# Mutating a minibinder against a Mesorhizobium response regulator

The binder covers a mixed surface on its target, a response regulator from an unclassified Mesorhizobium. One target helix presents aromatic and charged side chains, a strand and the loop after it offer nonpolar groups and exposed backbone, and another helix adds acidic residues around a leucine.

Target sequence, possibly one domain of the protein: MDGEAAKSAFLGGIRVLIVEDEYFLADDLRKALVTQGAIVLGPVATAEPAIELLNSGQCDFAILDINLRGEQTFEIARESLAKGVPIAFATGYDQTAIPAELGGIRRFEKPLEFGSIVEFVAATAHDTQ

Starting sequence of the 83-residue minibinder: SEKEINKEAREFVKEKFKGLDEIELENKVLVYRLVYNGTDKDLEKFIESKNKKDVVKILEELKKEEPEDEIYDFQLKKVRKYL

Folding the sequences together gives this model.
């Protein structure tokens, strides 16, 4: 067992992009991740700043609101996966049709249970590094 | 809608920053919406309508409140490119 820094903090040093257009939800999710040691690359509500953040630095995980305006969520998801960044969707009670190539992506239904999201980010981000 | 997005941003800024006068509130709402939703064109327009020093000041205040968020450093770099 090599005693990596990630073992000493639950999300310590994991860089998470949050894409969410509801200010209070985005801030609550940010706080939950930061409390566990993550670095947040947003929150942002649109594809342009989200993709700029993906391109400008290391991103270890992205949490994407599936109900973002129009097709922007799927554009961001495809860009994230092309860069090797694992993702999860946050979904509302009205399901948007998800393209088949994204059908295997983990979904968390609103209202979000932040503990479950934190655990999934930790497990998934470590596996991809 | 734009009206609903502005209303939510305003409520959020009021909750986050207590005791703002109306001018301070409107300035922070505009910067916060820029950070959240803005394109490079929106940033240029905002800088032209506001003194660059005021934009930098507000972004630095937001960074102090949320030091774990890299978005404010990202936006500060963009503002510096304009002058």
């Amino acid at each position: 067992m090599d005693g990596e820094a990630a073992k000493s903090a639950f999300l310590g040093g994991i860089r998470v992009l949050i894409v969410e257009d509801e200010y209070f939800l985005a801030d609550d999710l940010r706080k939950a991740l930061v409390t566990q040691g993550a670095i947040v690359l947003g929150p942002v509500a649109t594809a342009e700043p989200a993709i700029e953040l993906l391109n400008s630095g290391q991103c270890d995980f992205a949490i994407l609101d599936i109900n973002l305006r129009g097709e922007q969520t799927f554009e961001i998801a495809r860009e994230s996966l092309a860069k090797g960044v694992p993702i999860a969707f946050a979904t509302g009670y009205d399901q948007t049709a998800i393209p088949a190539e994204l059908g295997g992506i983990r979904r968390f239904e609103k209202p979000l249970e932040f503990g479950s999201i934190v655990e999934f980010v930790a497990a998934t981000a470590h596996d991809t590094q | 809608s734009e009206k609903e997005i502005n209303k939510e941003a305003r409520e959020f800024v009021k909750e986050k920053f207590k005791g703002l006068d109306e001018i301070e509130l409107e300035n922070k709402v505009l910067v916060y919406r820029l950070v959240y939703n803005g394109t490079d064109k929106d940033l240029e327009k905002f800088i032209e309508s506001k003194n660059k020093k005021d934009v930098v000041k507000i972004l630095e205040e937001l960074k102090k409140e949320e030091p774990e968020d890299e978005i404010y450093d990202f936006q500060l770099k963009k503002v510096r490119k304009y002058l």

All structures and binding outcomes here are computed predictions, not laboratory measurements. Each variant is compared with the parent, the best design so far, and only improvements carry forward. Mutations are always in the binder, and target residues are marked as such.

## F74Y

Binder F74, in helix 5, rests against target E52, L53 and S56. For the F74Y variant, the predicted binding affinity declines. Its placement is too uncertain to read contacts from, but the added hydroxyl may be costly to bury near a leucine.

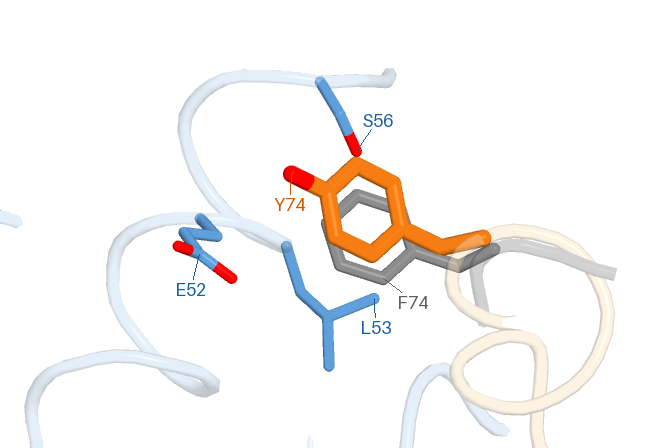
F74Y overlaid on the parent's pose, with the old side chain gray, the new one orange, and target E52, L53 and S56 blue. Throughout, dashed lines are the polar contacts of just the one model drawn; the text counts only contacts that most of the models share.

## R33L

Binder R33, in helix 2, only grazes target Y23. When you put R33L into the binder, predicted affinity falls sharply. No reliable binding arrangement emerges, and the slight original contact does not explain so large a loss.

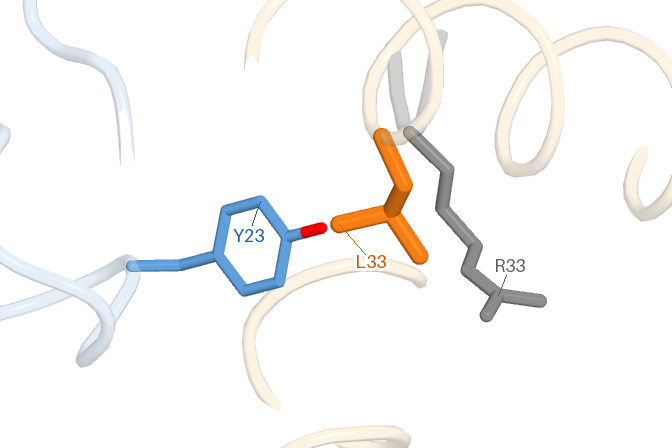
R33L overlaid on the parent's pose, beside target Y23.

## E70L

Binder E70, in helix 5, forms a salt bridge with target R15, lies against target I39 and L41, and shares a backbone hydrogen bond with target V40. All told, the E70L variant is predicted to bind more strongly, and it becomes the parent.

The leucine meets target Q58 instead, and the preceding loop changes partners. Binder E68 loses its backbone bond to target V40 and binder E66 its salt bridge to target R30, while binder D69 gains a hydrogen bond to the backbone of target G42. The benefit may come from this resettling as much as from the leucine itself.

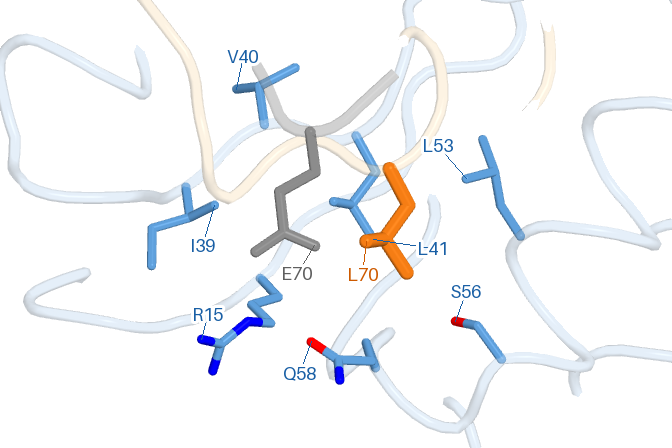
E70L with target R15, I39, V40, L41, L53, S56 and Q58.

## Y36P

Binder Y36, in a loop, touches target Y23 and P43, hydrogen-bonds to target D27, and pairs its backbone with that of target A45. For the Y36P variant, the computed affinity declines steeply. The binder has no dependable placement, perhaps because this parent cannot accommodate the backbone restriction that proline imposes.

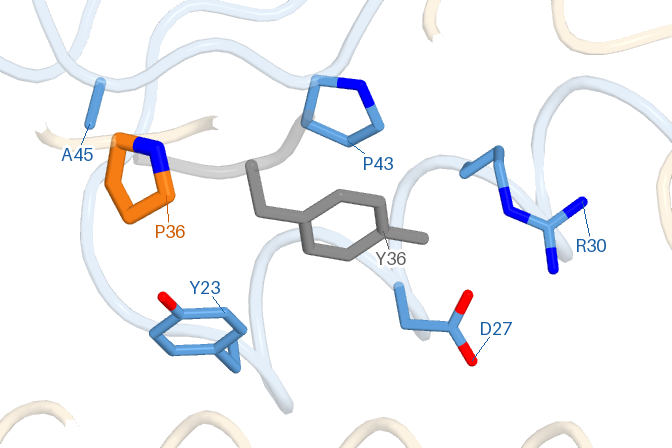
Y36P overlaid on the parent's pose, with target Y23, D27, R30, P43 and A45.

## E68W

Binder E68, in the loop before helix 5, now forms a salt bridge with target R15 and leans on target I39. When you put E68W into the binder, modelled affinity falls a long way. The new contacts are uncertain, but the indole may be too bulky for this spot.

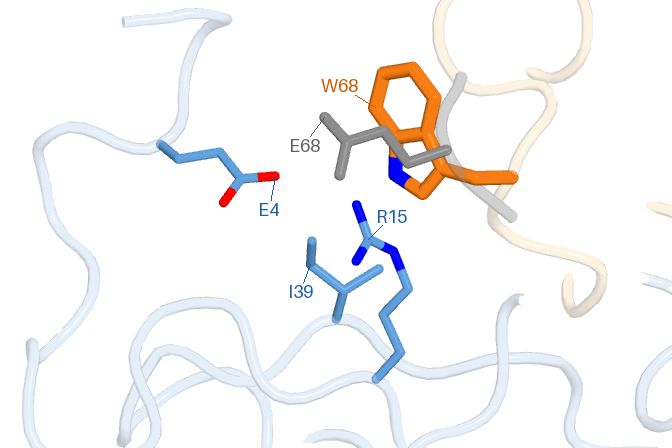
E68W with target E4, R15 and I39.

## D69N

Binder D69, in the same loop, touches target L41 and hydrogen-bonds to the backbone of target G42. All told, the D69N variant is expected to bind more strongly, and the mutation is kept.

Asparagine preserves that hydrogen bond and lies against target V40. It is close to aspartate in size, but is neutral and can donate hydrogen bonds as well as accept them, which probably suits a stretch of exposed backbone.

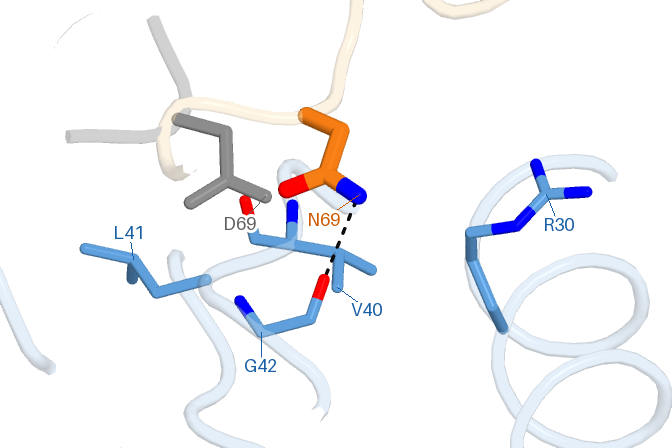
D69N with target R30, V40, L41 and G42.

## N69W

Binder N69 sits against target V40 while bonding to the backbone of target G42. For the N69W variant, the predicted affinity declines greatly. No trustworthy complex results, and a large ring system presumably cannot reproduce the small amide's fit.

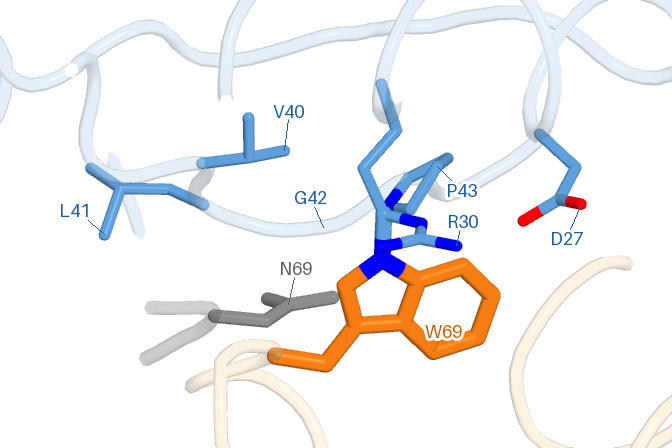
N69W with target D27, R30, V40, L41, G42 and P43.

## F74L

In the current parent, binder F74 contacts target L53. When you put F74L into the binder, predicted affinity rises, giving a new parent.

Leucine reaches target E52 as well as L53, and binder N69 gains a hydrogen bond to the backbone of target V40. Taken with the tyrosine result, this suggests that a smaller aliphatic side chain seats helix 5 better than a ring does.

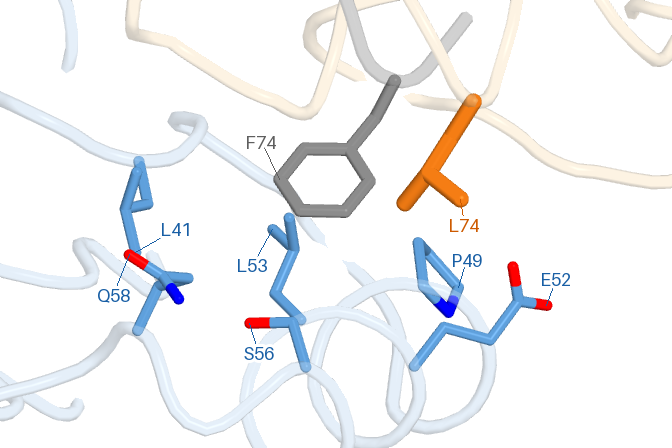
F74L with target L41, P49, E52, L53, S56 and Q58.

## N69Y

Binder N69 now hydrogen-bonds to the backbone of target V40 and G42 and touches target L41. All told, the N69Y variant is predicted to bind far more weakly.

Tyrosine lies against target R30, V40 and P43 but lacks those hydrogen bonds. As with tryptophan, extra surface seems a poor exchange for a precise polar fit.

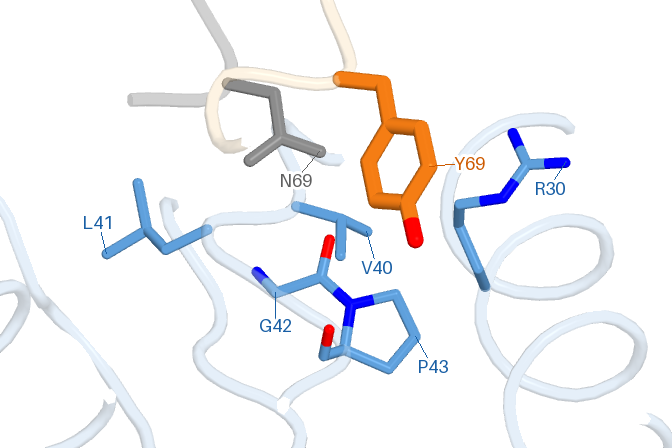
N69Y with target R30, V40, L41, G42 and P43.

## Y32E

Binder Y32, in helix 2, just brushes target Y23. For the Y32E variant, the computed affinity holds about steady, so tyrosine stays.

Glutamate makes similarly faint contact, which may explain the tolerance. Binder Y36 loses its hydrogen bond to target D27 at little apparent cost.

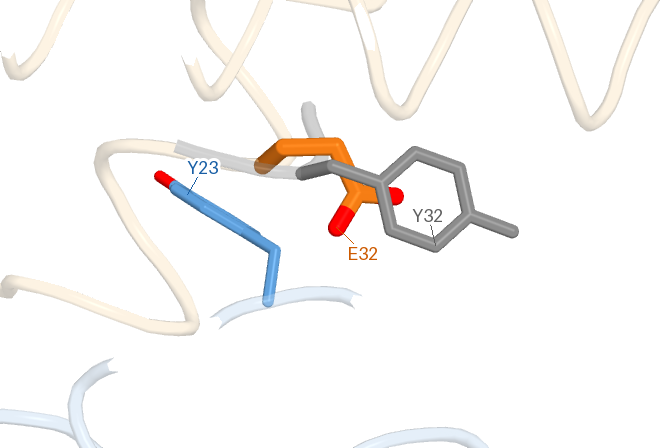
Y32E beside target Y23.

## E68H

Binder E68 rests on target I39 in this parent. When you put E68H into the binder, predicted affinity roughly holds, and the parent is unchanged.

Histidine keeps the same contact. The negative charge therefore appears dispensable, which fits bulk being the trouble with tryptophan.

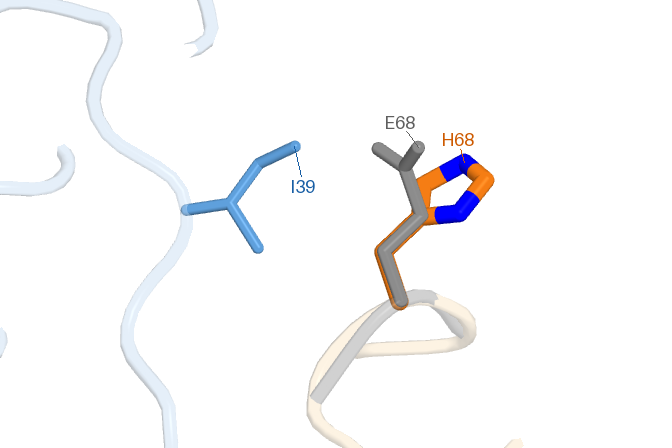
E68H beside target I39.

## L70W

Binder L70 lies against target L41 and Q58. All told, the L70W variant is modelled as binding much more weakly.

Tryptophan keeps those partners and adds target I39, but binder E68 loses touch with that residue, and binder N69 loses its bond to target V40. The large ring may push the neighbouring loop out of position.

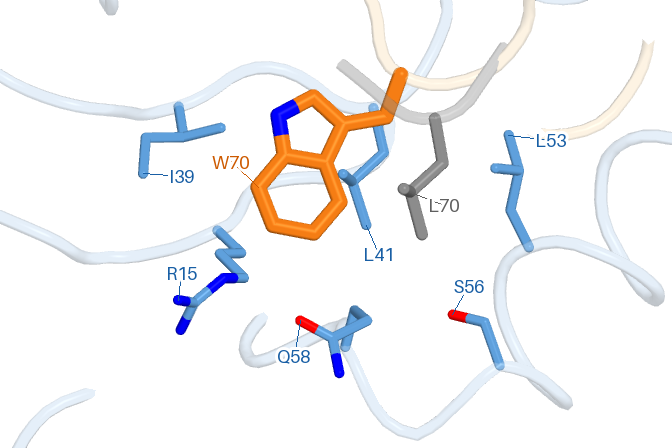
L70W with target R15, I39, L41, L53, S56 and Q58.

## N37G

Binder N37, in the loop after helix 2, makes only glancing contact with target Y23, A45 and T46. For the N37G variant, the predicted affinity improves, and glycine carries forward.

The contacts are essentially unchanged and do not explain the gain. Removing the side chain might let the loop settle with less strain.

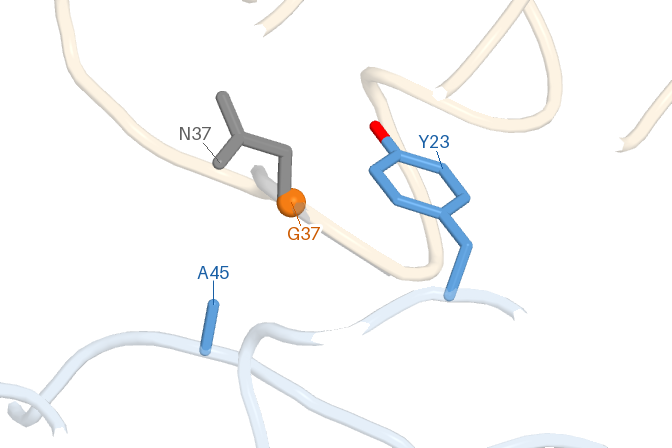
N37G with target Y23 and A45.

## G37A

Binder G37 still only skims target Y23, A45 and T46. When you put G37A into the binder, expected affinity stays about level, so the parent keeps glycine.

The alanine's backbone hydrogen-bonds to target T46, while binder Y36 loses contact with target D27. Small size, more than glycine's special flexibility, may be what matters here.

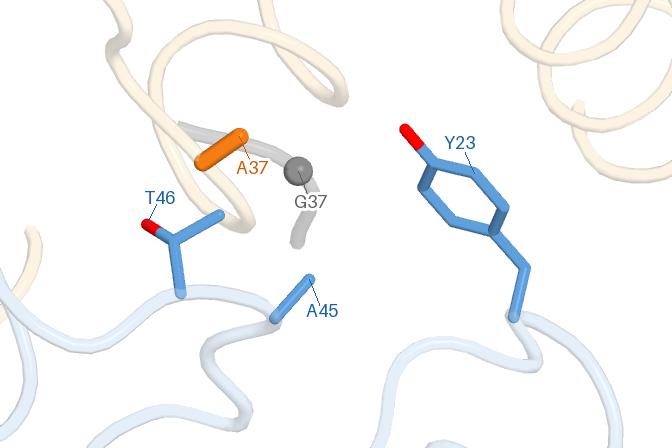
G37A with target Y23, A45 and T46.

## Y36P

Binder Y36 now touches target Y23, A26, D27 and P43, hydrogen-bonds to target D27 and R30, and retains its backbone pairing with target A45. All told, this Y36P variant is predicted to bind more strongly, and it becomes the parent.

Proline keeps the backbone bond and settles against target V44 and A45, while the backbone of binder Y32 gains a hydrogen bond to target Y23. The same mutation is strongly unfavourable in the earlier parent, which lacks D69N + F74L + N37G. The adjacent glycine plausibly gives proline room, but no variant isolates that effect.

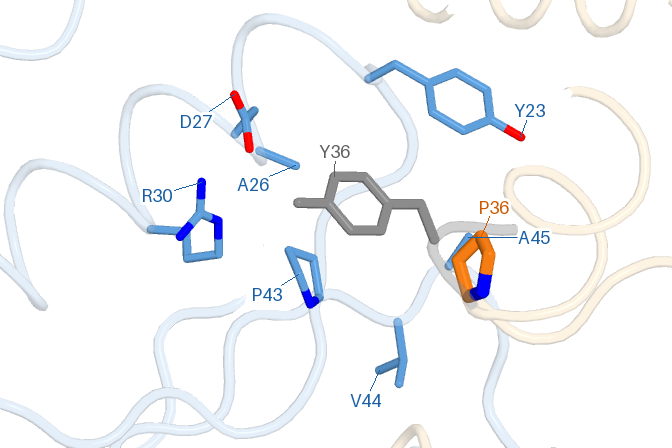
Y36P with target Y23, A26, D27, R30, P43, V44 and A45.

## P36W

Binder P36 sits against target V44 and A45, with a backbone bond to the latter. For the P36W variant, the modelled affinity declines.

Tryptophan keeps that bond and returns to tyrosine's partners, target Y23, A26, D27 and P43, but binder Y32 loses its bond to target Y23. In this parent, loop shape seems to count for more than aromatic coverage.

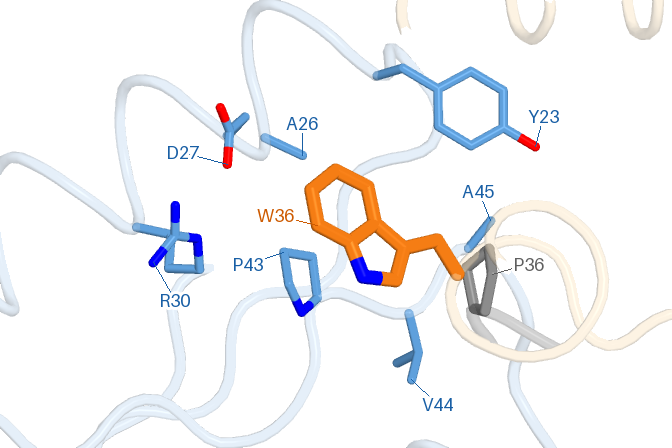
P36W with target Y23, A26, D27, R30, P43, V44 and A45.

## E11L

Binder E11, in helix 1, touches target F24. When you put E11L into the binder, predicted affinity hardly moves, and the mutation is not kept. Leucine meets the same ring, so glutamate's methylene groups may already supply enough nonpolar contact.

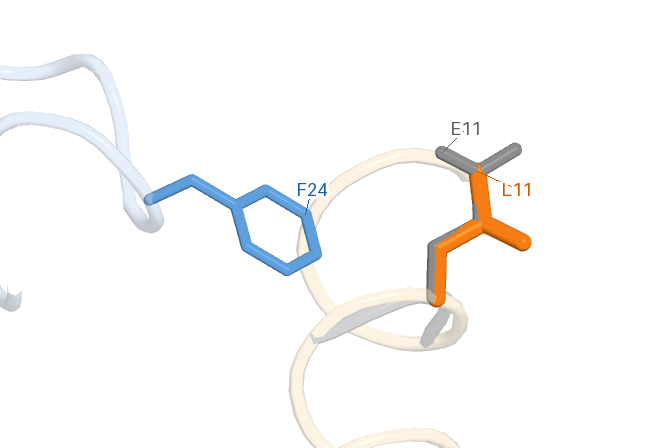
E11L beside target F24.

## P36I

Binder P36 remains nestled against target V44 and A45. All told, the P36I variant is expected to bind far more weakly.

Isoleucine retains the backbone bond to target A45 but leans on target Y23, and binder Y32 again loses its hydrogen bond. This branched side chain apparently supplies neither proline's constraint nor an aromatic ring's reach.

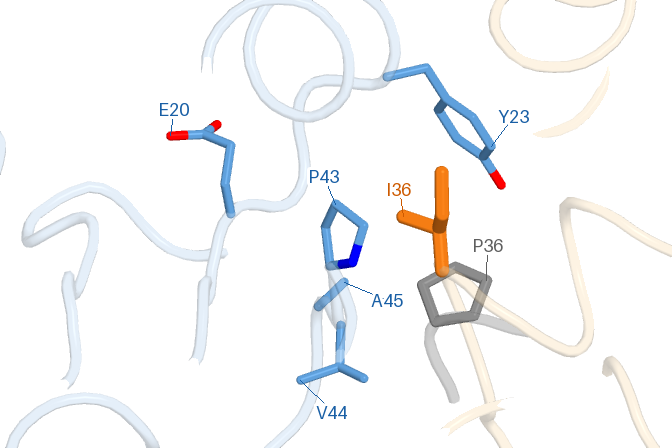
P36I with target E20, Y23, P43, V44 and A45.

## V35A

Binder V35, in helix 2, has no consistent contact with the target. For the V35A variant, the computed affinity holds roughly steady, and valine stays. Alanine also makes no lasting contact, which probably explains the indifference.

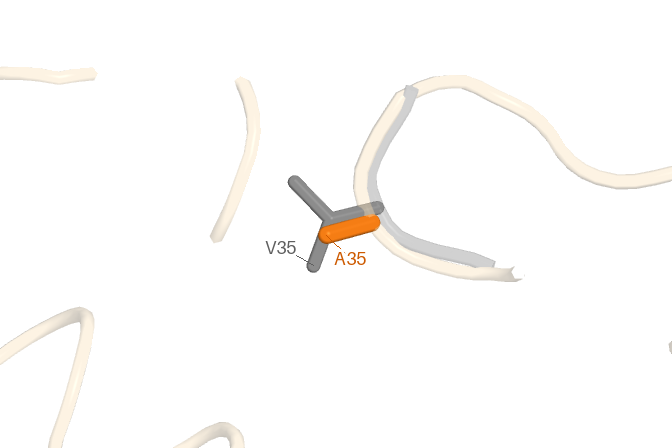
V35A, with no target residue near enough to draw.

## E70L + D69N + F74L + N37G + Y36P

The best design combines these mutations. Its predicted binding is far better than that of the start, and its interface is modelled with confidence.

Final sequence: SEKEINKEAREFVKEKFKGLDEIELENKVLVYRLVPGGTDKDLEKFIESKNKKDVVKILEELKKEEPENLIYDLQLKKVRKYL

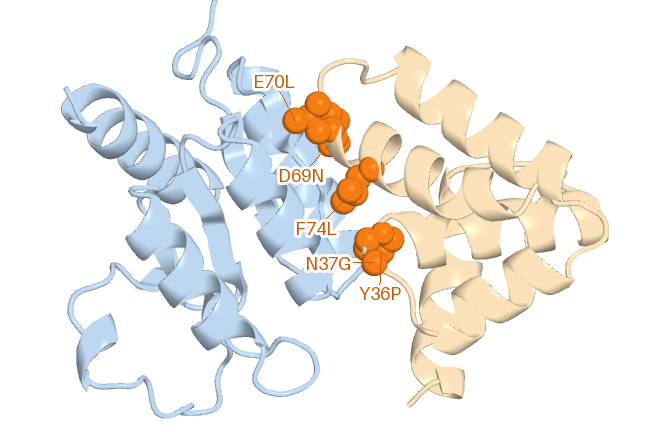
The final complex, with the target pale blue, the binder pale orange and the side chains that differ from the start as orange spheres.

## What this target wants from a binder

The predictions favor a binder that covers the target's aromatic patch and fits closely along its exposed backbone. Binder E8, A9, E11, F12 and E15 cover target Y23 and F24, though only position 11 is varied here. Along target V40 to G42, the preference is for a small neutral amide, asparagine, at binder position 69. Leucines at binder positions 70 and 74 provide moderately sized nonpolar contacts with the target's strand and neighbouring helix.

Beside target V44 and A45, the predictions favor glycine or alanine at binder position 37, and proline at 36 once the other retained mutations are present. Binder positions 11, 32 and 35 tolerate the substitutions tried, and 68 accepts histidine. The predictions argue against tryptophan at binder positions 36, 68, 69 and 70, tyrosine at 69 and 74, isoleucine at 36, and leucine in place of binder R33, despite that arginine's minimal contact with the target.